# Design review: a nanobody against EnvC

## The starting design and how it sits

The starting design is a 124-residue nanobody (VHH) directed at the murein hydrolase activator EnvC from Acetobacteraceae. The target sequence may represent a single domain of that protein.

Target sequence: MAGRVVSQFGADGTTGQTWSTPPGARVVSPCSGQVAFADTFRSYGLLLIMDCGDGYHVVLSGLDRLDAGVGQKVSAGEAVGQMGRPSSGRPSLYVELRRRGRAVDPRPWLAGNGRTG

Starting nanobody: QVQLVESGGGLVQAGGSLRLSCAASGRTDSIDLMGWFRRAPGKEREFVATIWWADGSPFYTDSVKGRFTISRDHAKNTVSLQMNSLRPEDTAVYYCAAIELNSTGSRYRHLRYWGQGTRVTVSA

A model of the two together, with the target as the first chain:
């Protein structure tokens, strides 16, 4: 995914990462799994949660559009949504990894392709 | 089944505060997230805040960050939403939700439970 981390896991008590992305960037699934939660309401900060197996869930927040719905099976690297095009600045994507409901550092998991499953 | 009962709504002036509460009962041991959604007049329901049941970690929509605080009392199976610095645009029916992110191998069932809602009116 295009973009760079601007807030790292653990910084100031945070439980995830914040990415600055190009406007309109495609958001892809970090794992092969199923969509467990998809907020299709028309509001800023759309939320998507992936069930990646073995008790892992990935939280993606800040999307402008969701392209996958609850129950949909997706492969790692498959597009699941898109970032917005704000009038100023760059959009932000929030990424959080949960293991059995508790936040964990996503870096080792994301570097290892992030999939279980 | 999970039953959710909200309370704490009402009328308040802009700048004021309200605290919503939601009690969960029934088969609650598989709930992964609890939280609040709201529906303003003439608009669709929108996400407000959720909390991970296991560790109490909260997540908020951008428009309420810094003003609203979600918390849970694990022993009482309740989730609360403290709403401060209320604005007229916060006027809505607030719904408690409980969500199971259930996974059994490749099989998944989306389970989301809703309360009946509690009205919050913020006057200018």
């Amino acid at each position: 995914m295009a973009g760079r981390v601007v807030s790292q896991f653990g910084a100031d008590g945070t439980t995830g990462q914040t990415w600055s992305t190009p406007p309109g960037a495609r958001v892809v699934s970090p794992c092969s799994g199923q969509v467990a939660f998809a907020d299709t309401f028309r509001s800023y900060g759309l939320l998507l949660i992936m069930d990646c197996g073995d008790g892992y869930h990935v939280v993606l927040s800040g999307l402008d559009r969701l392209d996958a719905g609850v129950g949909q099976k997706v492969s790692a690297g498959e597009a699941v949504g898109q970032m917005g095009r704000p009038s100023s600045g760059r959009p932000s994507l929030y990424v959080e990894l949960r293991r059995r409901g508790r936040a964990v550092d996503p870096r080792p998991w994301l570097a290892g392709n992030g999939r279980t499953g | 089944q999970v039953q959710l009962v909200e309370s704490g709504g009402g009328l308040v002036q802009a700048g004021g505060s309200l605290r919503l509460s939601c009690a969960a009962s029934g088969r609650t041991d598989s709930i992964d997230l609890m939280g609040w959604f709201r529906r303003a007049p003439g608009k669709e329901r929108e996400f407000v805040a959720t909390i991970w049941w296991a560790d109490g970690s909260p997540f908020y929509t951008d428009s309420v960050k810094g003003r609203f605080t979600i918390s849970r009392d694990h022993a009482k199976n309740t989730v609360s939403l403290q709403m401060n610095s209320l604005r007229p645009e916060d006027t809505a029916v607030y719904y408690c939700a409980a969500i199971e992110l259930n996974s059994t191998g490749s099989r998944y069932r989306h389970l989301r439970y809703w309360g009946q809602g509690t009205r919050v009116t913020v006057s200018a």

Every structure and binding effect described here is inferred by computation, and none has been measured. Residues are numbered sequentially along each chain, without an antibody numbering scheme.

The binder's CDR2 lies against the target segment from R98 to R102, where binder D55 forms a salt bridge with target R98 and binder W52 rests against target V59, R98 and G101. CDR3 covers a largely nonpolar surface that includes target A36, F37, I49, H57 and V70. The framework also takes part, reaching target F37, F41, S43 and Y44. Both chains have a phenylalanine at position 37, and the two touch.

Each candidate is built on the best design so far, called the template, and is compared with it.

## The far end of CDR3

The first candidate is Y108I/R112L. In the template, binder Y108 lies against target A36 and V70, and binder R112 leans on target F37. Against the template, the pair is predicted to make the nanobody a poorer binder. The candidate cannot be placed reliably on the target, so its contacts are unknown. Both substitutions trade a large side chain with a polar end for a shorter aliphatic one, and this comparison cannot divide the blame.

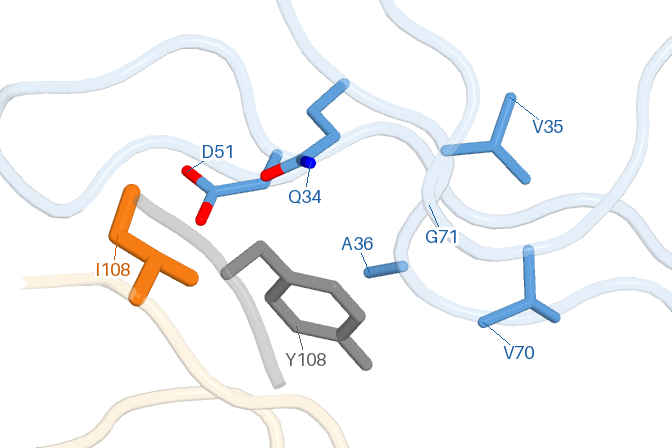
Close-up of Y108I, with the old side chain in gray, the new one in orange, and target residues including Q34, A36, D51 and V70 in blue. Each close-up shows one of several predicted models, with close polar atoms joined by dashes; some don't hold up in repeat predictions, and the text doesn't count them.

Next comes R112L alone, replacing the arginine that meets target F37. Its predicted binding versus the template is weaker. Again no dependable pose emerges. Arginine can lay its flat, charged end against an aromatic ring, which leucine cannot imitate, and that may be the loss. Because R112L is unfavorable by itself, the effect of Y108I remains open. The starting design stays as the template.

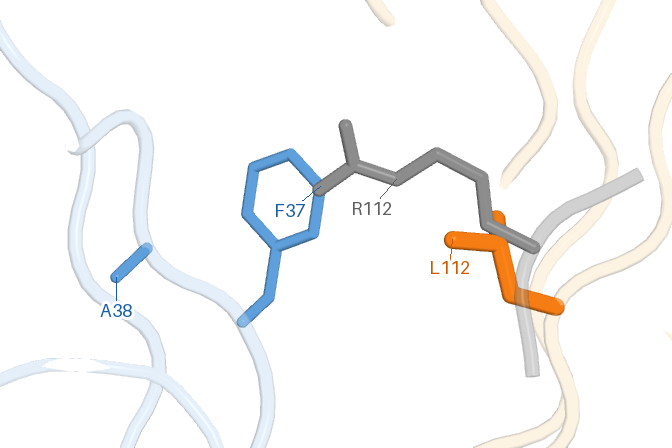
R112L is shown beside target F37 and A38.

## CDR2 and target R98

D55F puts an aromatic ring in place of the binder aspartate that pairs with target R98 and touches target R102. The predicted call is that it reduces binding, and it is not kept. The bound arrangement is uncertain, but phenylalanine cannot form the salt bridge, and a site flanked by arginines probably suits a negative charge better.

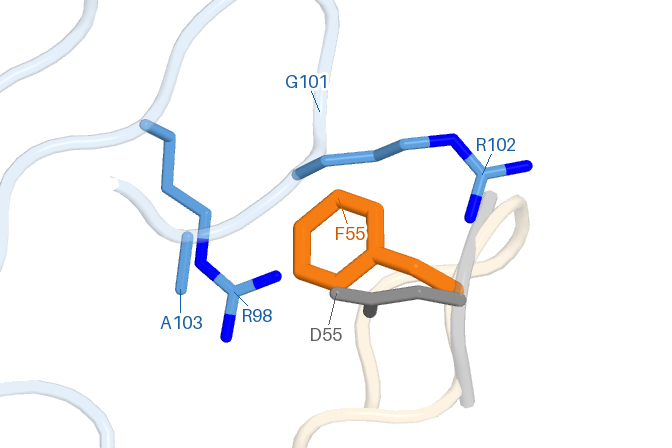
The D55F variant is laid onto the earlier design's pose, with target R98, G101, R102 and A103.

S57G removes the binder serine side chain, at a position that hydrogen bonds to target R98. Should this substitution be made, recognition of the target is expected to improve. The glycine only grazes R98, but binder D55 gains a hydrogen bond to the backbone of target A103, and binder Y108 comes into contact with target D51. Glycine's small size and backbone freedom may let CDR2 settle more comfortably, which would repay the lost hydrogen bond. S57G enters the template.

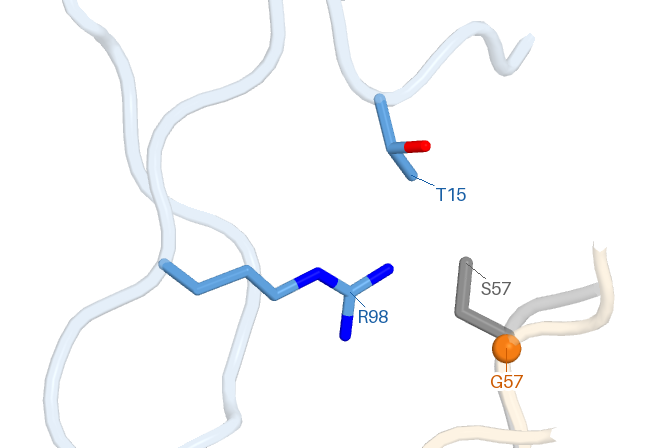
S57G is shown with target T15 and R98.

## CDR3 near target Q34 and D51

N102R/Y108N changes two CDR3 positions. Binder N102 is in marginal contact with target D51 and H57, while binder Y108 now rests on target Q34, A36 and D51. The expectation from modelling is that the pair strengthens binding. The new binder R102 stays at the fringe of target D51 and H57, and N108 just reaches target Q34, so the contacts do not explain the gain. Attraction between the arginine and D51 is possible, as is relief of crowding at position 108, but neither substitution can be credited alone. Both are carried forward.

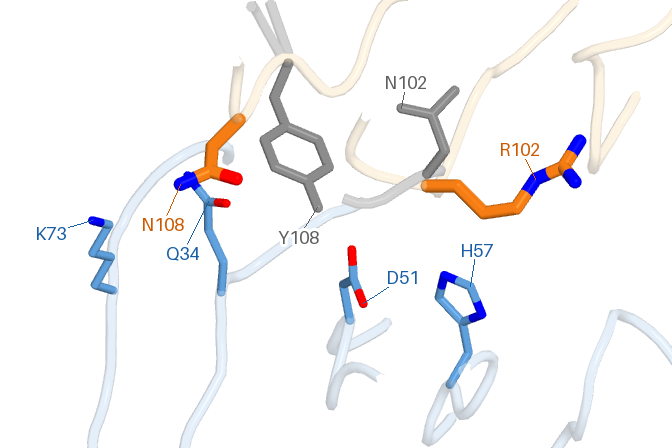
N102R/Y108N is shown with the old binder laid onto the new pose, near target Q34, D51, H57 and K73.

## The CDR2 aspartate and CDR1

D55L replaces the binder aspartate that now bridges to target R98, touches target R102 and hydrogen bonds to the backbone of target A103. What happens to predicted binding is that it drops sharply, and the template is retained. The candidate has no trustworthy pose. Leucine is close to aspartate in size and branching, so the result suggests that this site depends on the carboxylate's charge and its ability to accept hydrogen bonds.

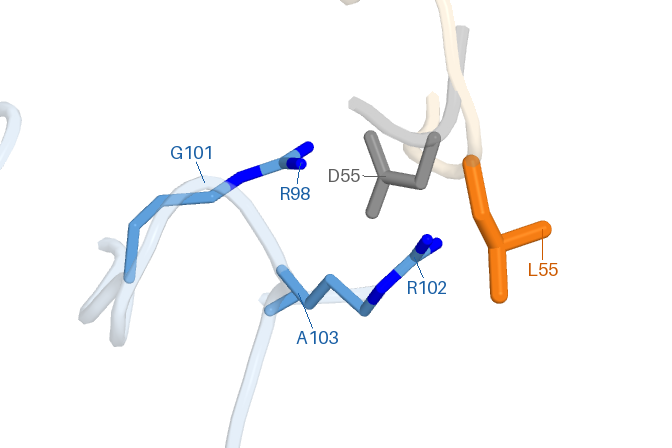
D55L is shown among target R98, G101, R102 and A103.

L33H alters a CDR1 leucine that only brushes target I49. Against the template, it is predicted to leave a far poorer binder and is set aside. No reliable complex is obtained, and so light a contact hardly accounts for so large a loss. One possibility is that a polar ring is badly tolerated beside this nonpolar surface. Another is that the leucine supports the neighboring binder loops.

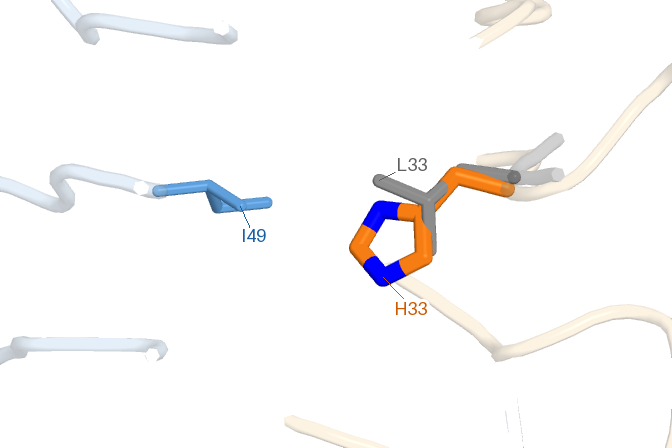
L33H is shown next to target I49.

## CDR3 over target F37 and H57

I99Y exchanges the binder isoleucine resting on target F37 for a tyrosine. Versus the template, modelled binding is stronger. Y99 keeps the contact with target F37, binder L33 now joins it there, and binder W52 reaches target I49. In return, binder L101 leaves target I49 and binder R112 leaves target F37. The broad ring probably makes a better partner for the phenylalanine, although the rearranged packing around it may matter too. I99Y joins the template.

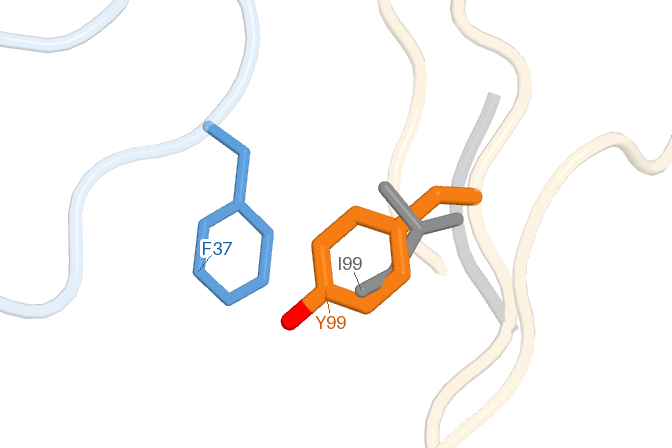
I99Y is shown with target F37.

The next candidate is L101Q/H110W. Binder L101 sits against target A36 and H57 and makes a backbone hydrogen bond to that histidine. Binder H110 by now contacts target Q34, A36 and D51, with a hydrogen bond to D51. The predicted call is greatly reduced binding, so neither substitution is kept. The candidate's position on the target is unresolved. Glutamine brings a polar amide to a packing site, and tryptophan may be too bulky to preserve the bond to D51. Either or both could be responsible.

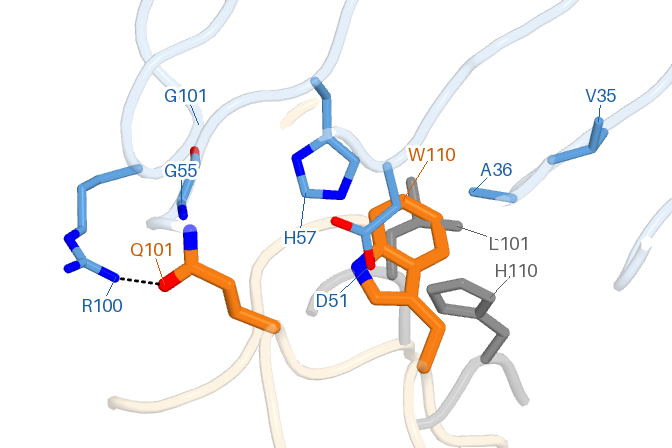
L101Q/H110W is shown with target residues including A36, D51, H57 and R100.

L101G removes the side chain of that same leucine from target A36 and H57, leaving binder H110 in place. Should it be made, recognition is predicted to deteriorate severely. The glycine has only a glancing contact with target D51, and the backbone hydrogen bond to target H57 is gone.

The effects spread across the interface. Binder A54 and D55 lose their hydrogen bonds to target R102 and A103, respectively, and binder F47 comes away from target F37. New contacts do not compensate: binder F47 gains a backbone hydrogen bond to target D39, binder Y99 meets target A36, and binder H110 bonds to target Q34. The leucine's nonpolar bulk seems to help seat the whole nanobody, and it stays in the template.

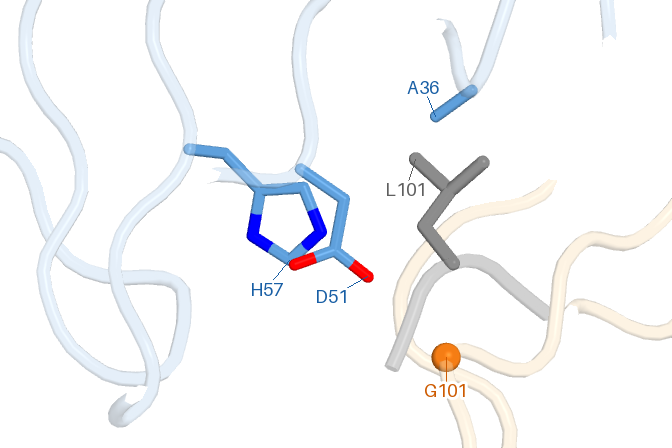
L101G is shown with target A36, D51 and H57.

Y99R puts arginine where the binder tyrosine lies against target F37. The computed expectation is that it weakens binding greatly, so Y99 is retained. There is no dependable pose to inspect. Isoleucine and tyrosine both offer nonpolar surface here, whereas arginine would probably bury a charge at considerable cost.

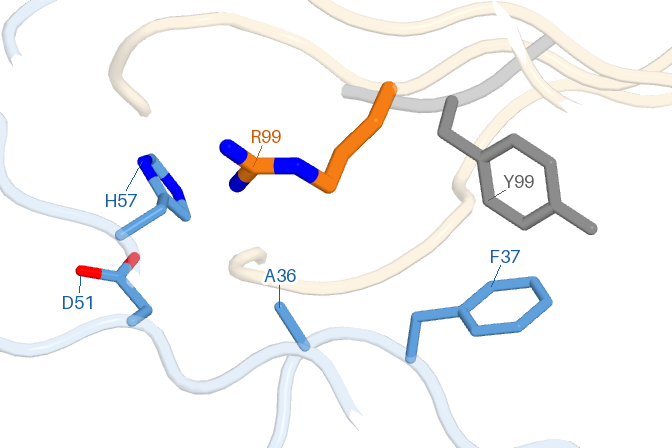
Y99R is shown with target A36, F37, D51 and H57.

## Flanking positions in CDR1 and CDR3

S30R/L111A changes two binder residues that have no persistent contact with the target. What happens to predicted binding is that it stays about where it was. Neither new residue engages the target steadily, which probably explains why an added charge and a trimmed side chain together matter so little. The template is unchanged.

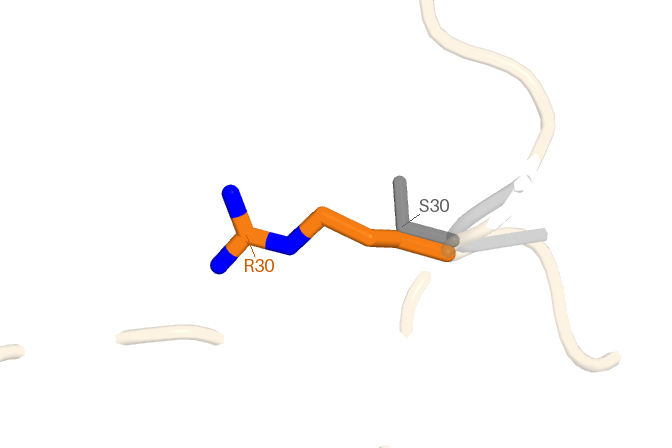
S30R is shown with no target residue close enough to be drawn.

## The target's arginine-rich loop and nearby strands

D55L is tried again, now on the template containing Y99, where the aspartate still engages target R98, R102 and A103. Against this template, it is predicted to give a much poorer binder and is not adopted. Once more the complex cannot be modelled with confidence. The repacking around target F37 apparently does not relieve the need for the carboxylate.

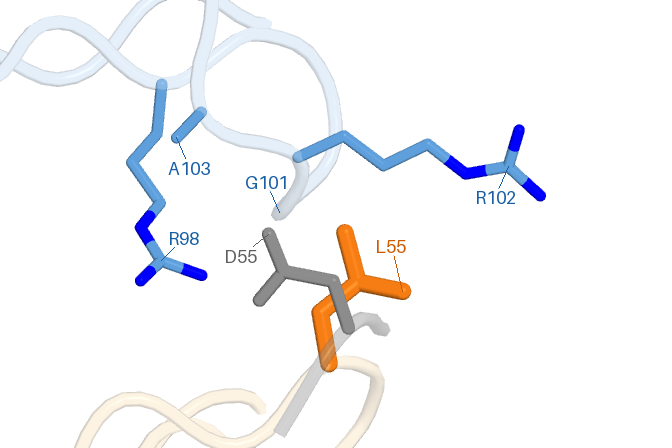
D55L is shown alongside target R98, G101, R102 and A103.

A54S/N108S places a serine in each of two loops. Binder A54 touches target G101 and R102 and makes a backbone hydrogen bond to the latter, while binder N108 now lies against target Q34 and hydrogen bonds to it. Versus the template, predicted binding is far weaker. S54 keeps the backbone bond and the G101 contact but no longer nestles against target R102, and S108 scarcely reaches Q34. Binder F37 and F47 also both lose target F37. Serine may be too polar at one site or too short at the other, but the two effects are not separated. Neither substitution is kept.

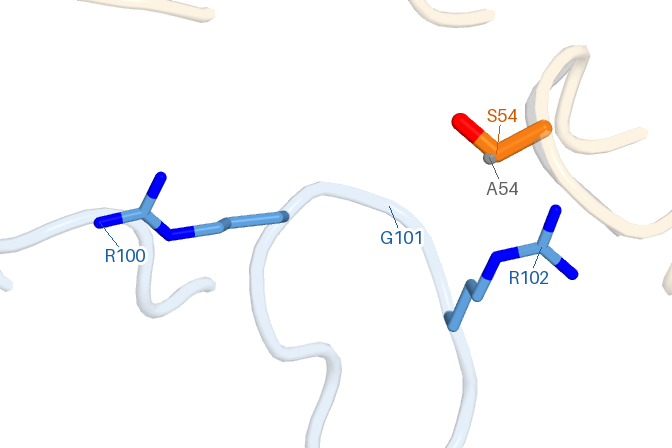
A54S is shown with target R100, G101 and R102.

D55W/G57E replaces the binder aspartate that engages target R98, R102 and A103, along with the glycine that skims R98. The predicted call is a large reduction in binding, and the template stands. No credible pose results. An acid two positions along evidently fails to rescue this candidate. The loss agrees with the other replacements of D55, though crowding at position 57 could add to it.

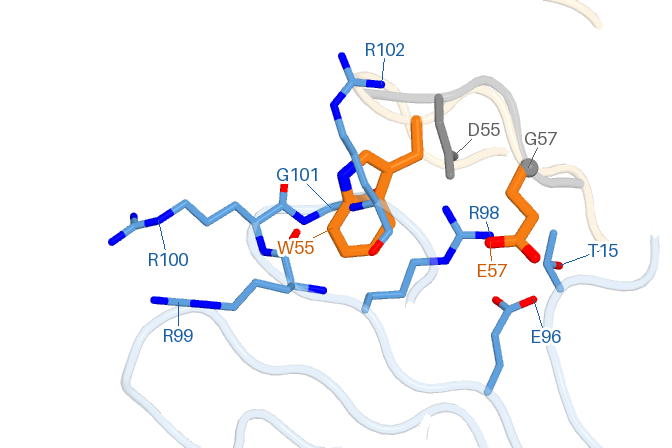
The D55W/G57E variant is laid onto the earlier design's pose, near target residues including T15, E96, R98 and R102.

R102F changes the binder arginine at the fringe of target D51 and H57. Should it be made, recognition is expected to deteriorate. The phenylalanine does make closer contact, against target G55, H57 and R100, but binder F37 loses target F37. The local gain may come at the cost of the framework's seating, or the positive charge may be useful near target D51. The arginine is retained.

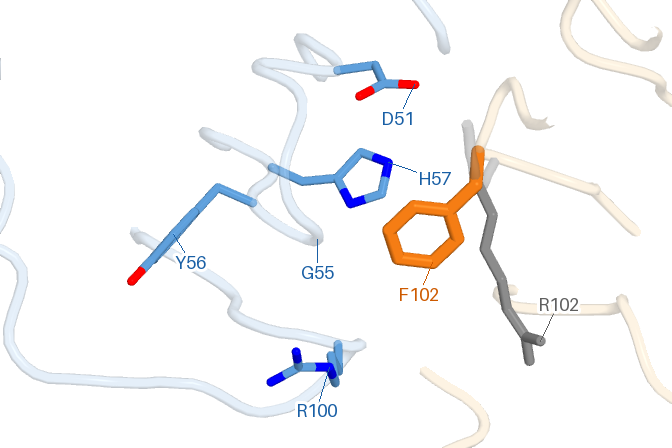
Binder R102F is shown with target D51, G55, Y56, H57 and R100.

## The whole interface

The best design in the series carries S57G/I99Y/N102R/Y108N. It is predicted to bind far better than the starting design, and its modelled interface is moderately confident.

Final nanobody: QVQLVESGGGLVQAGGSLRLSCAASGRTDSIDLMGWFRRAPGKEREFVATIWWADGGPFYTDSVKGRFTISRDHAKNTVSLQMNSLRPEDTAVYYCAAYELRSTGSRNRHLRYWGQGTRVTVSA

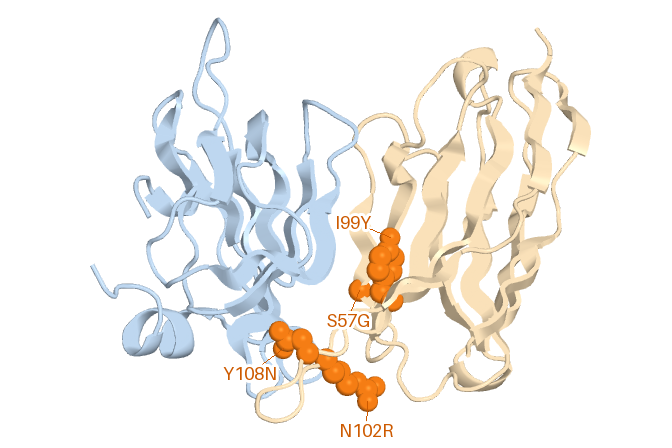
The whole final complex is shown with the target in pale blue, the binder in pale orange, and the side chains that differ from the start as orange spheres.

The predictions favor a binder that surrounds target F37 with mostly nonpolar and aromatic side chains. Binder L33, F37, F47, T50 and Y99 do this, and tyrosine is preferred to isoleucine or arginine at position 99. Nearby, binder L101 supplies aliphatic bulk against target A36 and H57, and binder W52 spans target I49, H57, V59, R98 and G101. The roles of W52, T50 and the framework residues rest on modelled contacts alone, since none is varied.

At the target's arginine-rich loop, the predictions favor aspartate at binder position 55, pairing with target R98 and bonding to the A103 backbone, with glycine at position 57. Along the strands, they favor polar partners: binder S103 and H110 hydrogen bond to target D51, and binder N108 to target Q34. S103 is untested, and binder A54, N108 and H110 are varied only in pairs, so their individual importance is less certain. Arginine is preferred to phenylalanine at binder position 102.

The predictions argue against hydrophobic replacements for binder D55, histidine at 33, arginine at 99 and glycine at 101, and against leucine at 112 at least in the starting design. They also counsel against accepting a new local contact when it comes with a loss of framework packing around target F37.